# Substitutions in a minibinder against a ProP effector

The target is a ProP effector from Ectothiorhodospiraceae, possibly a single domain of the full protein.

Target sequence: MATSETQKRQRAERTRAFLDQLMEQFPACFTRDREQIRPLAIGIQKSLRDALARNPETEETPGWLVRQALALYTRSPAYLDATIARRNRIHLDGSDAGEVSDEAVRYAQERRDEQKKRRAAKRKQHAKAAKPRKPSAEERKQQKLEALARKFNA

Its binding site is mostly helical, combining a hydrophobic patch near the C-terminus with surfaces rich in arginine and lysine. The binder is a 72-residue minibinder.

Starting sequence: SIDLEDLSAEEIGDLGPLIFQLYRKLVGSRAEELSRDEKIRILEEAAKKLGFTGTRTIFEDIYDEYSDALDQ

Here is the predicted structure of the unmutated complex.
Amino acid sequence: MATSETQKRQRAERTRAFLDQLMEQFPACFTRDREQIRPLAIGIQKSLRDALARNPETEETPGWLVRQALALYTRSPAYLDATIARRNRIHLDGSDAGEVSDEAVRYAQERRDEQKKRRAAKRKQHAKAAKPRKPSAEERKQQKLEALARKFNA
Amino acid sequence: SIDLEDLSAEEIGDLGPLIFQLYRKLVGSRAEELSRDEKIRILEEAAKKLGFTGTRTIFEDIYDEYSDALDQ
Repeated sequence: MATSETQKRQRAERTRAFLDQLMEQFPACFTRDREQIRPLAIGIQKSLRDALARNPETEETPGWLVRQALALYTRSPAYLDATIARRNRIHLDGSDAGEVSDEAVRYAQERRDEQKKRRAAKRKQHAKAAKPRKPSAEERKQQKLEALARKFNA
Repeated sequence: SIDLEDLSAEEIGDLGPLIFQLYRKLVGSRAEELSRDEKIRILEEAAKKLGFTGTRTIFEDIYDEYSDALDQ
């Protein structure tokens, strides 16, 4: 599902800029420093929306942009590694938000392993100079859907 | 079912696009015939089929993230 390629690029640029803004506005919580990064608190999306709504400069921030910035942040290798290392979660104000669950660690490990497998497969494809069949966008989404449904529907 | 508000940001981030993809299959070619409210209710139904519930606000946000509509 897509708008034009121009619209996708513009939204991605807007998302990256907004994440930079979050690093400036909430530096106790958001960081690019691998040594400091911590998993976010459960409920952080609501906390963040509420904080943005209270500030006149950010009160009209669209909810989709908050969602995309958090997705971008939480998909990074540094973030996943912090979860696997069981660093405690962090609230928007920098206070401790408790431990990550065993399920969260397992989920993060699976995501990290998938990243490494895709990277290794890409290196083999480039080394062979062949054009092997890539999984379609639908196949990737279906695989994620099945994994998430299995994890949370039991 | 699982409440989306009880999930981590990383889980919600992965799940949103999957819910939207199922929504698109349920709507099919009827999108022009449906109001925004009807579309968001179908999106909620898609989440329910996957075992998830949530507030109207979270489904509005998912819809606005992936719909073809430009920022308003």

Every structure and effect described here comes from computation, not measurement. At the start, binder I2, L7 and F52 gather around target F152. Binder helix 1 spans target residues including Y79, R89, Y107 and L148, while helix 3 lies near target R11, R49, W64 and R67. Each candidate is made from, and compared with, the best design so far, called the incumbent.

## S8N

Binder S8 sits in a loop and only grazes target I42 and R89. Replacing it with asparagine is predicted to be strongly deleterious. The candidate has no reliable binding geometry, so there are no contacts to explain the loss. The larger amide may fit poorly just ahead of helix 1.

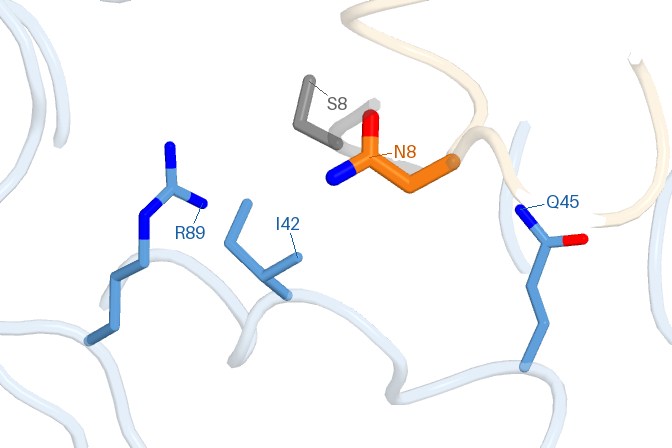
S8N near target I42, Q45 and R89, with the old side chain gray, the new one orange and target residues blue. Here and below, any dashes link polar atoms that lie close in one sampled model; the text goes by what most predictions agree on, which may be fewer bonds.

## A9V/D64L/E65Y

Binder A9, in helix 1, brushes target I44 and T74. In helix 3, binder D64 and E65 each make a backbone hydrogen bond to target R11 and rest against W64. E65 also lies against target R67 and Q68, forming a salt bridge with the arginine.

The combination is computed to be highly unfavorable, and the binder sits in a different orientation. Its Y65 meets target A71, R75 and R111 and hydrogen bonds to T74, while its V9 and L64 find no stable partner. Removing acids from a basic surface could explain this, though no single substitution can be blamed.

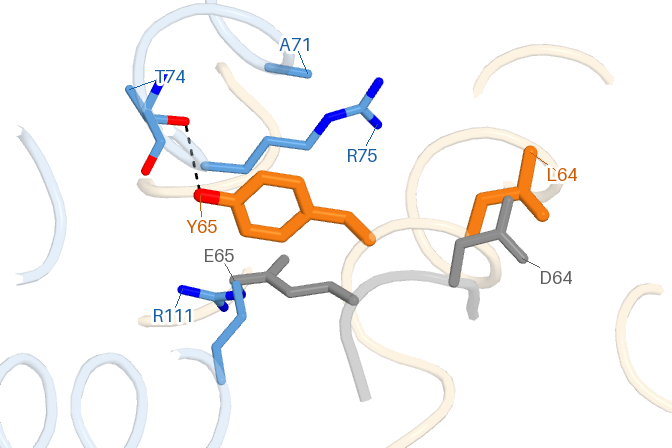
E65Y and D64L with target A71, T74, R75 and R111, the old binder superposed on the new pose.

## F20S/I62A/D68S

Binder F20, in helix 1, has no lasting target contact. Binder I62, in helix 3, leans on target R67, and binder loop residue D68 skims target Q7. Together these substitutions are predicted to be severely deleterious, leaving the binder's placement uncertain. Shrinking two hydrophobic side chains might weaken both the binder's own core and its interface, but their effects are not separated.

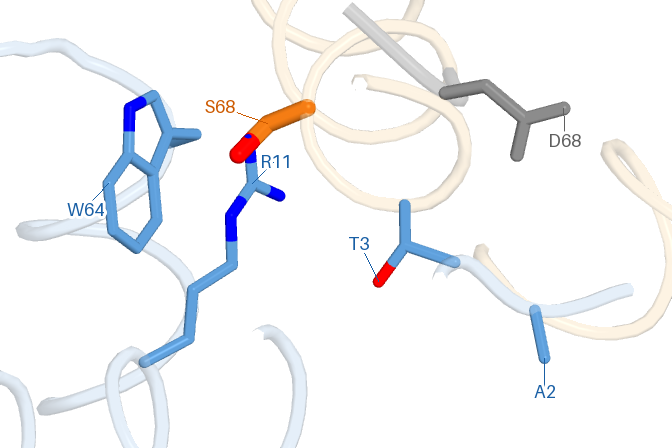
D68S with target A2, T3, R11 and W64, the candidate superposed on the earlier pose.

## E10D

Binder E10, in helix 1, hydrogen bonds to target Y79 and forms a salt bridge with R89. Aspartate keeps the charge but is one methylene shorter. The computed effect is strongly unfavorable, and no dependable complex emerges. Charge alone appears insufficient: the carboxylate probably needs glutamate's reach, and aspartate is also less suited to a helix.

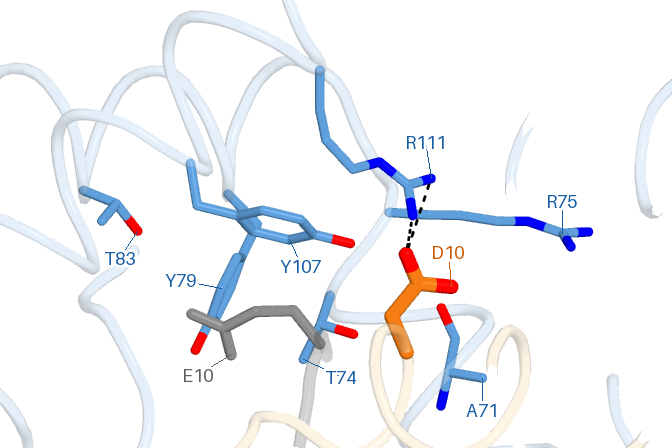
E10D among target residues including T74, Y79, T83 and Y107.

## E65K

This substitution reverses the charge of binder E65, which pairs with target R67 and also contacts R11, W64 and Q68. Lysine is predicted to be highly deleterious, with no well-defined binding mode. A likely reason is that attraction to the target arginine becomes repulsion.

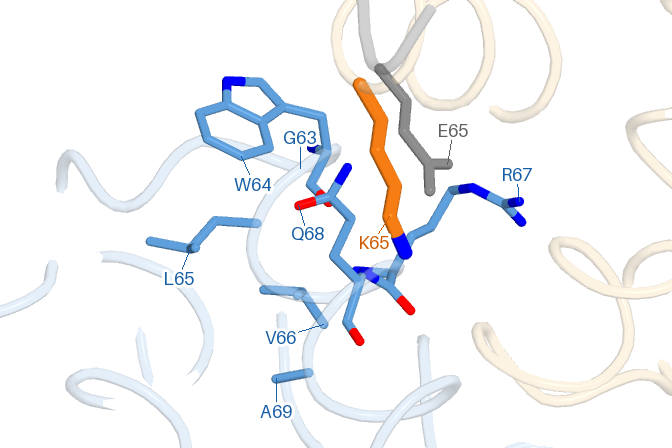
E65K beside target W64, R67 and Q68, the candidate overlaid on the earlier pose.

## Y66H

Binder Y66, in helix 3, has only marginal contact with target R67. Histidine is predicted to be beneficial, and Y66H is carried forward.

H66 itself makes no persistent target contact. Elsewhere, target R67 exchanges its packing with binder I62 for binder I12, binder D14 settles against target Y107, and binder E65 gains a hydrogen bond to target Q68. The benefit seems indirect, perhaps because the smaller ring lets its neighbors rearrange.

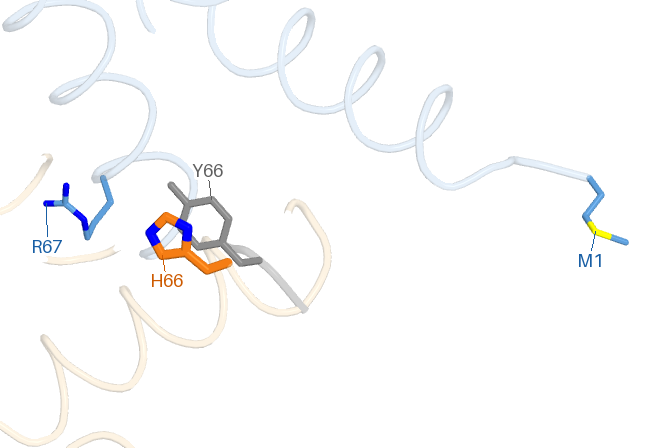
Y66H with target M1 and R67.

## E65V

In the incumbent, binder E65 lies against target R67 and Q68, with a salt bridge to the first, a hydrogen bond to the second and a backbone hydrogen bond to R11. Valine is computed to be very unfavorable, and the candidate cannot be placed with confidence. Because valine adds no positive charge, repulsion is probably not the whole explanation for E65K. Both results suggest that the glutamate's own polar interactions matter.

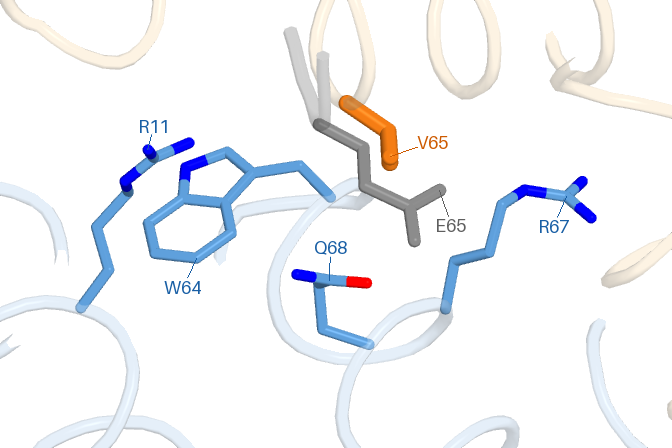
E65V with target R11, W64, R67 and Q68.

## I12Y

Binder I12, in helix 1, rests against target R67. Tyrosine here is computed to be favorable, making this candidate the incumbent.

The binder shifts on the target. Y12 keeps the contact with target R67, adds packing against Q45 and hydrogen bonds to R49. Binder L4 gains a backbone hydrogen bond to target Q45, while binder E5 meets target K46 and forms a salt bridge with R49. A longer side chain with a hydroxyl tip plausibly suits this polar surface, although the shift may contribute too.

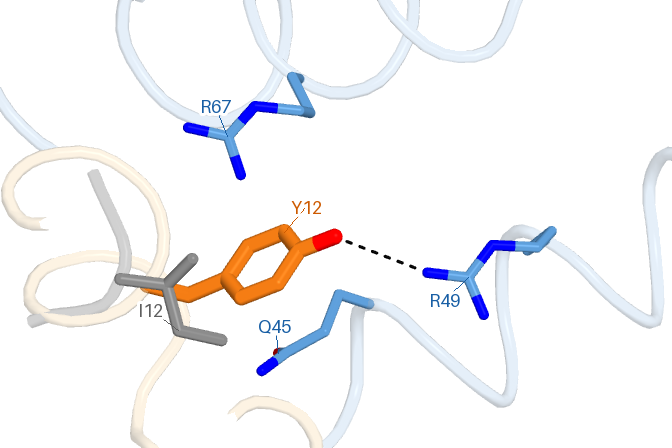
I12Y with target Q45, R49 and R67.

## E11Y/Y12I/L70K

Binder E11, in helix 1, forms a salt bridge with target K151 and touches F152. Binder Y12, which contacts target Q45, R49 and R67, reverts to isoleucine. Binder L70, in the terminal loop, grazes target R11. The set is predicted to be beneficial, so the incumbent now carries E11Y/Y66H/L70K.

Binder Y11 nestles against target Y107, L148 and F152, and binder I12 against target R67 and L70. Binder K70 has no stable partner. The contacts of binder L4 with target Q45 and binder E5 with target K46 disappear, as does a backbone hydrogen bond between binder L7 and target G43. An aromatic ring in a hydrophobic patch is a plausible source of the gain, but E11Y is not tested alone. Nor does this show that isoleucine beats tyrosine at position 12.

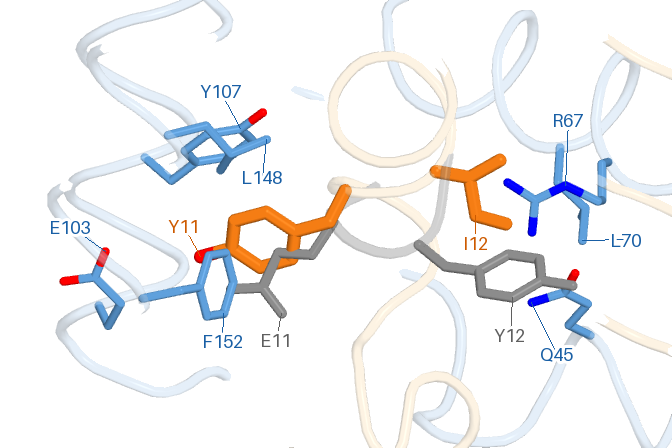
Y12I and E11Y with target residues including R67, L70, Y107, L148 and F152.

## G16Y

Binder G16, in helix 1, is just within reach of target R67. Adding a tyrosine side chain has a large unfavorable effect in the computation.

Y16 does press against target R67, and binder D61 gains packing and a salt bridge with that arginine. However, binder I62 loses the R67 contact it had regained in the incumbent, and binder D64 loses target R11 and W64. The ring may crowd this region and displace helix 3, costing more than its new contact returns.

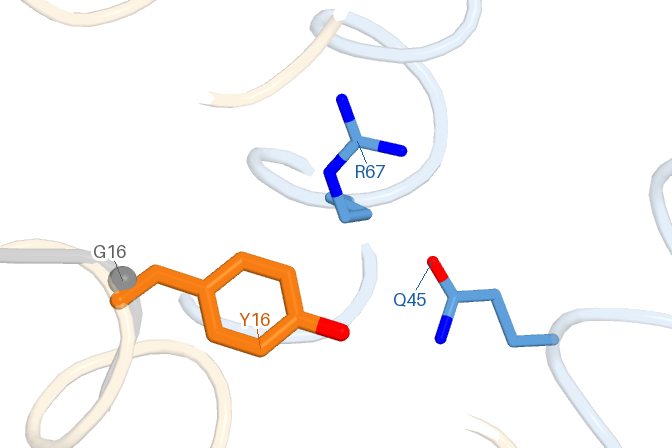
G16Y with target Q45 and R67.

## D6Y

Binder loop residue D6 lightly touches target I42. Tyrosine is predicted to be neutral and is not retained. Y6 likewise only skims I42, while binder L7 loses contact with target F152 and binder L50 loses a backbone hydrogen bond to target N153. The position seems too peripheral for a ring to add useful packing.

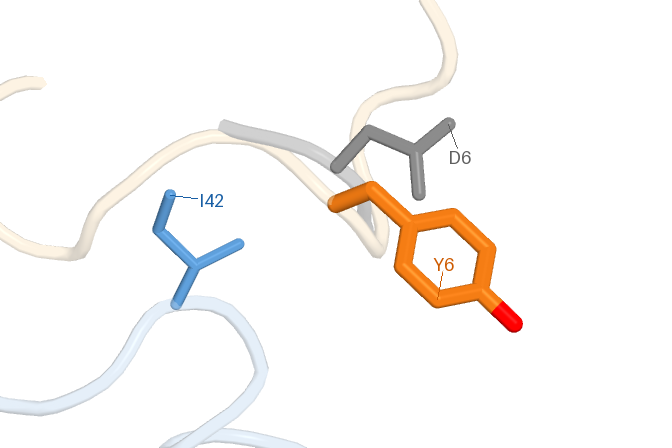
D6Y beside target I42.

## E10A

Binder E10 now lies against target Y79 and Y107, retaining its hydrogen bond to Y79 and salt bridge with R89. Truncation to alanine is predicted to be strongly deleterious. The binder adopts another orientation, in which A10 merely brushes target Q45 and R67. Together with E10D, this suggests that the full-length glutamate helps fix helix 1 in place.

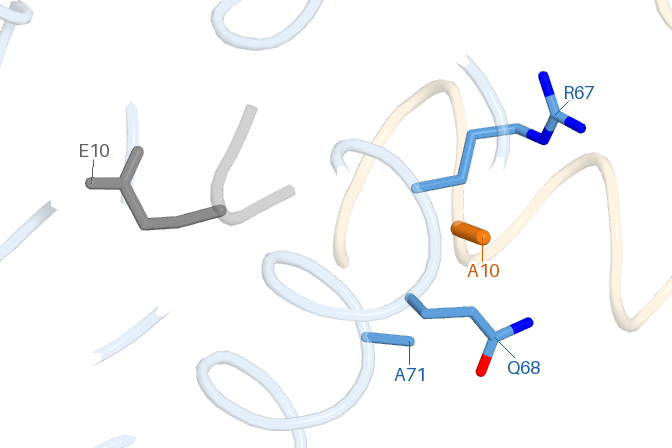
E10A with target R67, Q68 and A71, the old binder superposed on the new pose.

## E5N

Binder E5, in the N-terminal loop, makes glancing contact with target G43 and K46. Asparagine leaves the computed outcome essentially unchanged, and the incumbent stays. N5 is similarly loose, near target G43 and Q45, so the charge here appears dispensable in this arrangement.

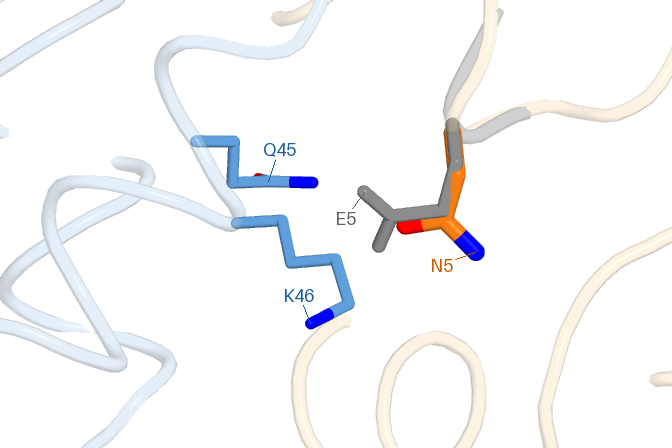
E5N with target Q45 and K46.

## L7F/A9V/L15E

Binder loop residue L7 rests on target F152. In helix 1, binder A9 lightly contacts target L40, I44, L70 and T74, and binder L15 lies against target L148. This candidate is computed to be highly unfavorable, with no trustworthy placement.

A charge against the target leucine could be costly, as could extra bulk at binder positions 7 and 9. A9V appears in two deleterious combinations but never alone, so its own effect is unknown.

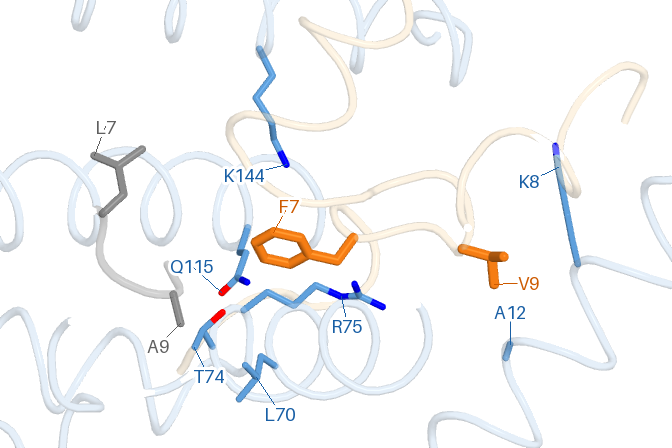
L7F and A9V with target residues including L70, T74 and R75, the candidate overlaid on the earlier pose.

## E10Y

Here an aromatic ring replaces binder E10, the partner of target Y79, R89 and Y107. The predicted effect is severely deleterious, and the binding geometry is unresolved. Tyrosine can hydrogen bond, but it cannot replace the salt bridge and may be too bulky for the space.

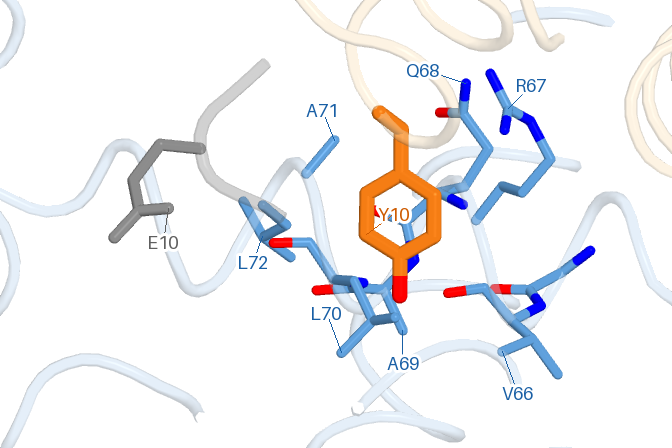
E10Y with target L65 through L72, the candidate overlaid on the earlier pose.

## D61T

Binder D61, in helix 3, forms a salt bridge with target R49 and sits against G63. Threonine is computed to be strongly unfavorable.

T61 contacts target G63 and R67 but has no charge to pair with R49. Binder E65 gains packing against target R67 as binder I62 loses it, and binder I12 parts from target L70. The lost ion pair is the likeliest cause, with the new packing apparently unable to compensate.

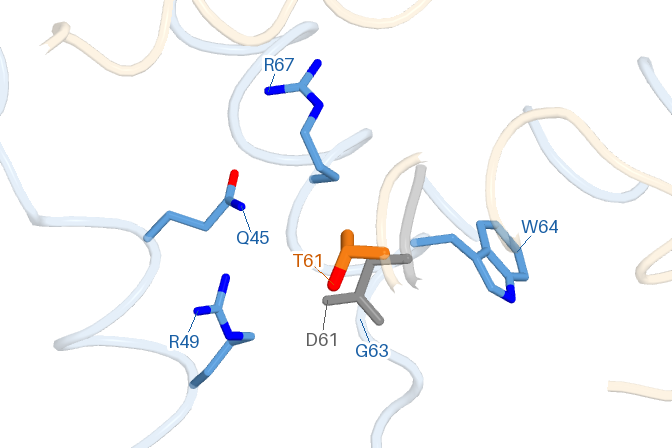
D61T with target Q45, R49, G63, W64 and R67.

## Final design: E11Y/Y66H/L70K

The best design overall carries E11Y/Y66H/L70K. It is predicted to be far more favorable than the start, and its interface is modelled with confidence.

Final sequence: SIDLEDLSAEYIGDLGPLIFQLYRKLVGSRAEELSRDEKIRILEEAAKKLGFTGTRTIFEDIYDEHSDAKDQ

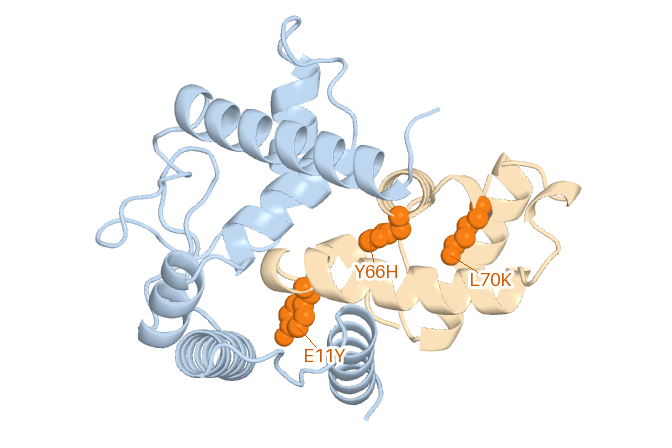
The final complex, with the target pale blue, the binder pale orange and the side chains changed by E11Y/Y66H/L70K as orange spheres.

## What the predictions favor

The predictions favor precisely placed acids opposite the target's arginines. The best supported are binder E10 at target R89 and Y79, binder D61 at target R49, and binder E65 at target R67 and Q68. Binder D14 also pairs with target K144, and binder D64 meets target R11 and W64, though neither is tested alone.

The target's hydrophobic patch appears to suit nonpolar and aromatic side chains. Binder I2, L7, Y11 and F52 surround target F152, binder Y11 and L15 cover target L148, and binder L18 meets target L145. This reading rests mainly on modelled contacts. Near target R67, binder position 12 accommodates isoleucine or tyrosine, binder I62 adds packing, and histidine is preferred to tyrosine at binder position 66.

Binder positions 5 and 6 tolerate the substitutions tried. The predictions argue against shortening or replacing binder E10, removing the charge of D61 or E65, putting asparagine at position 8, or adding a large ring at G16.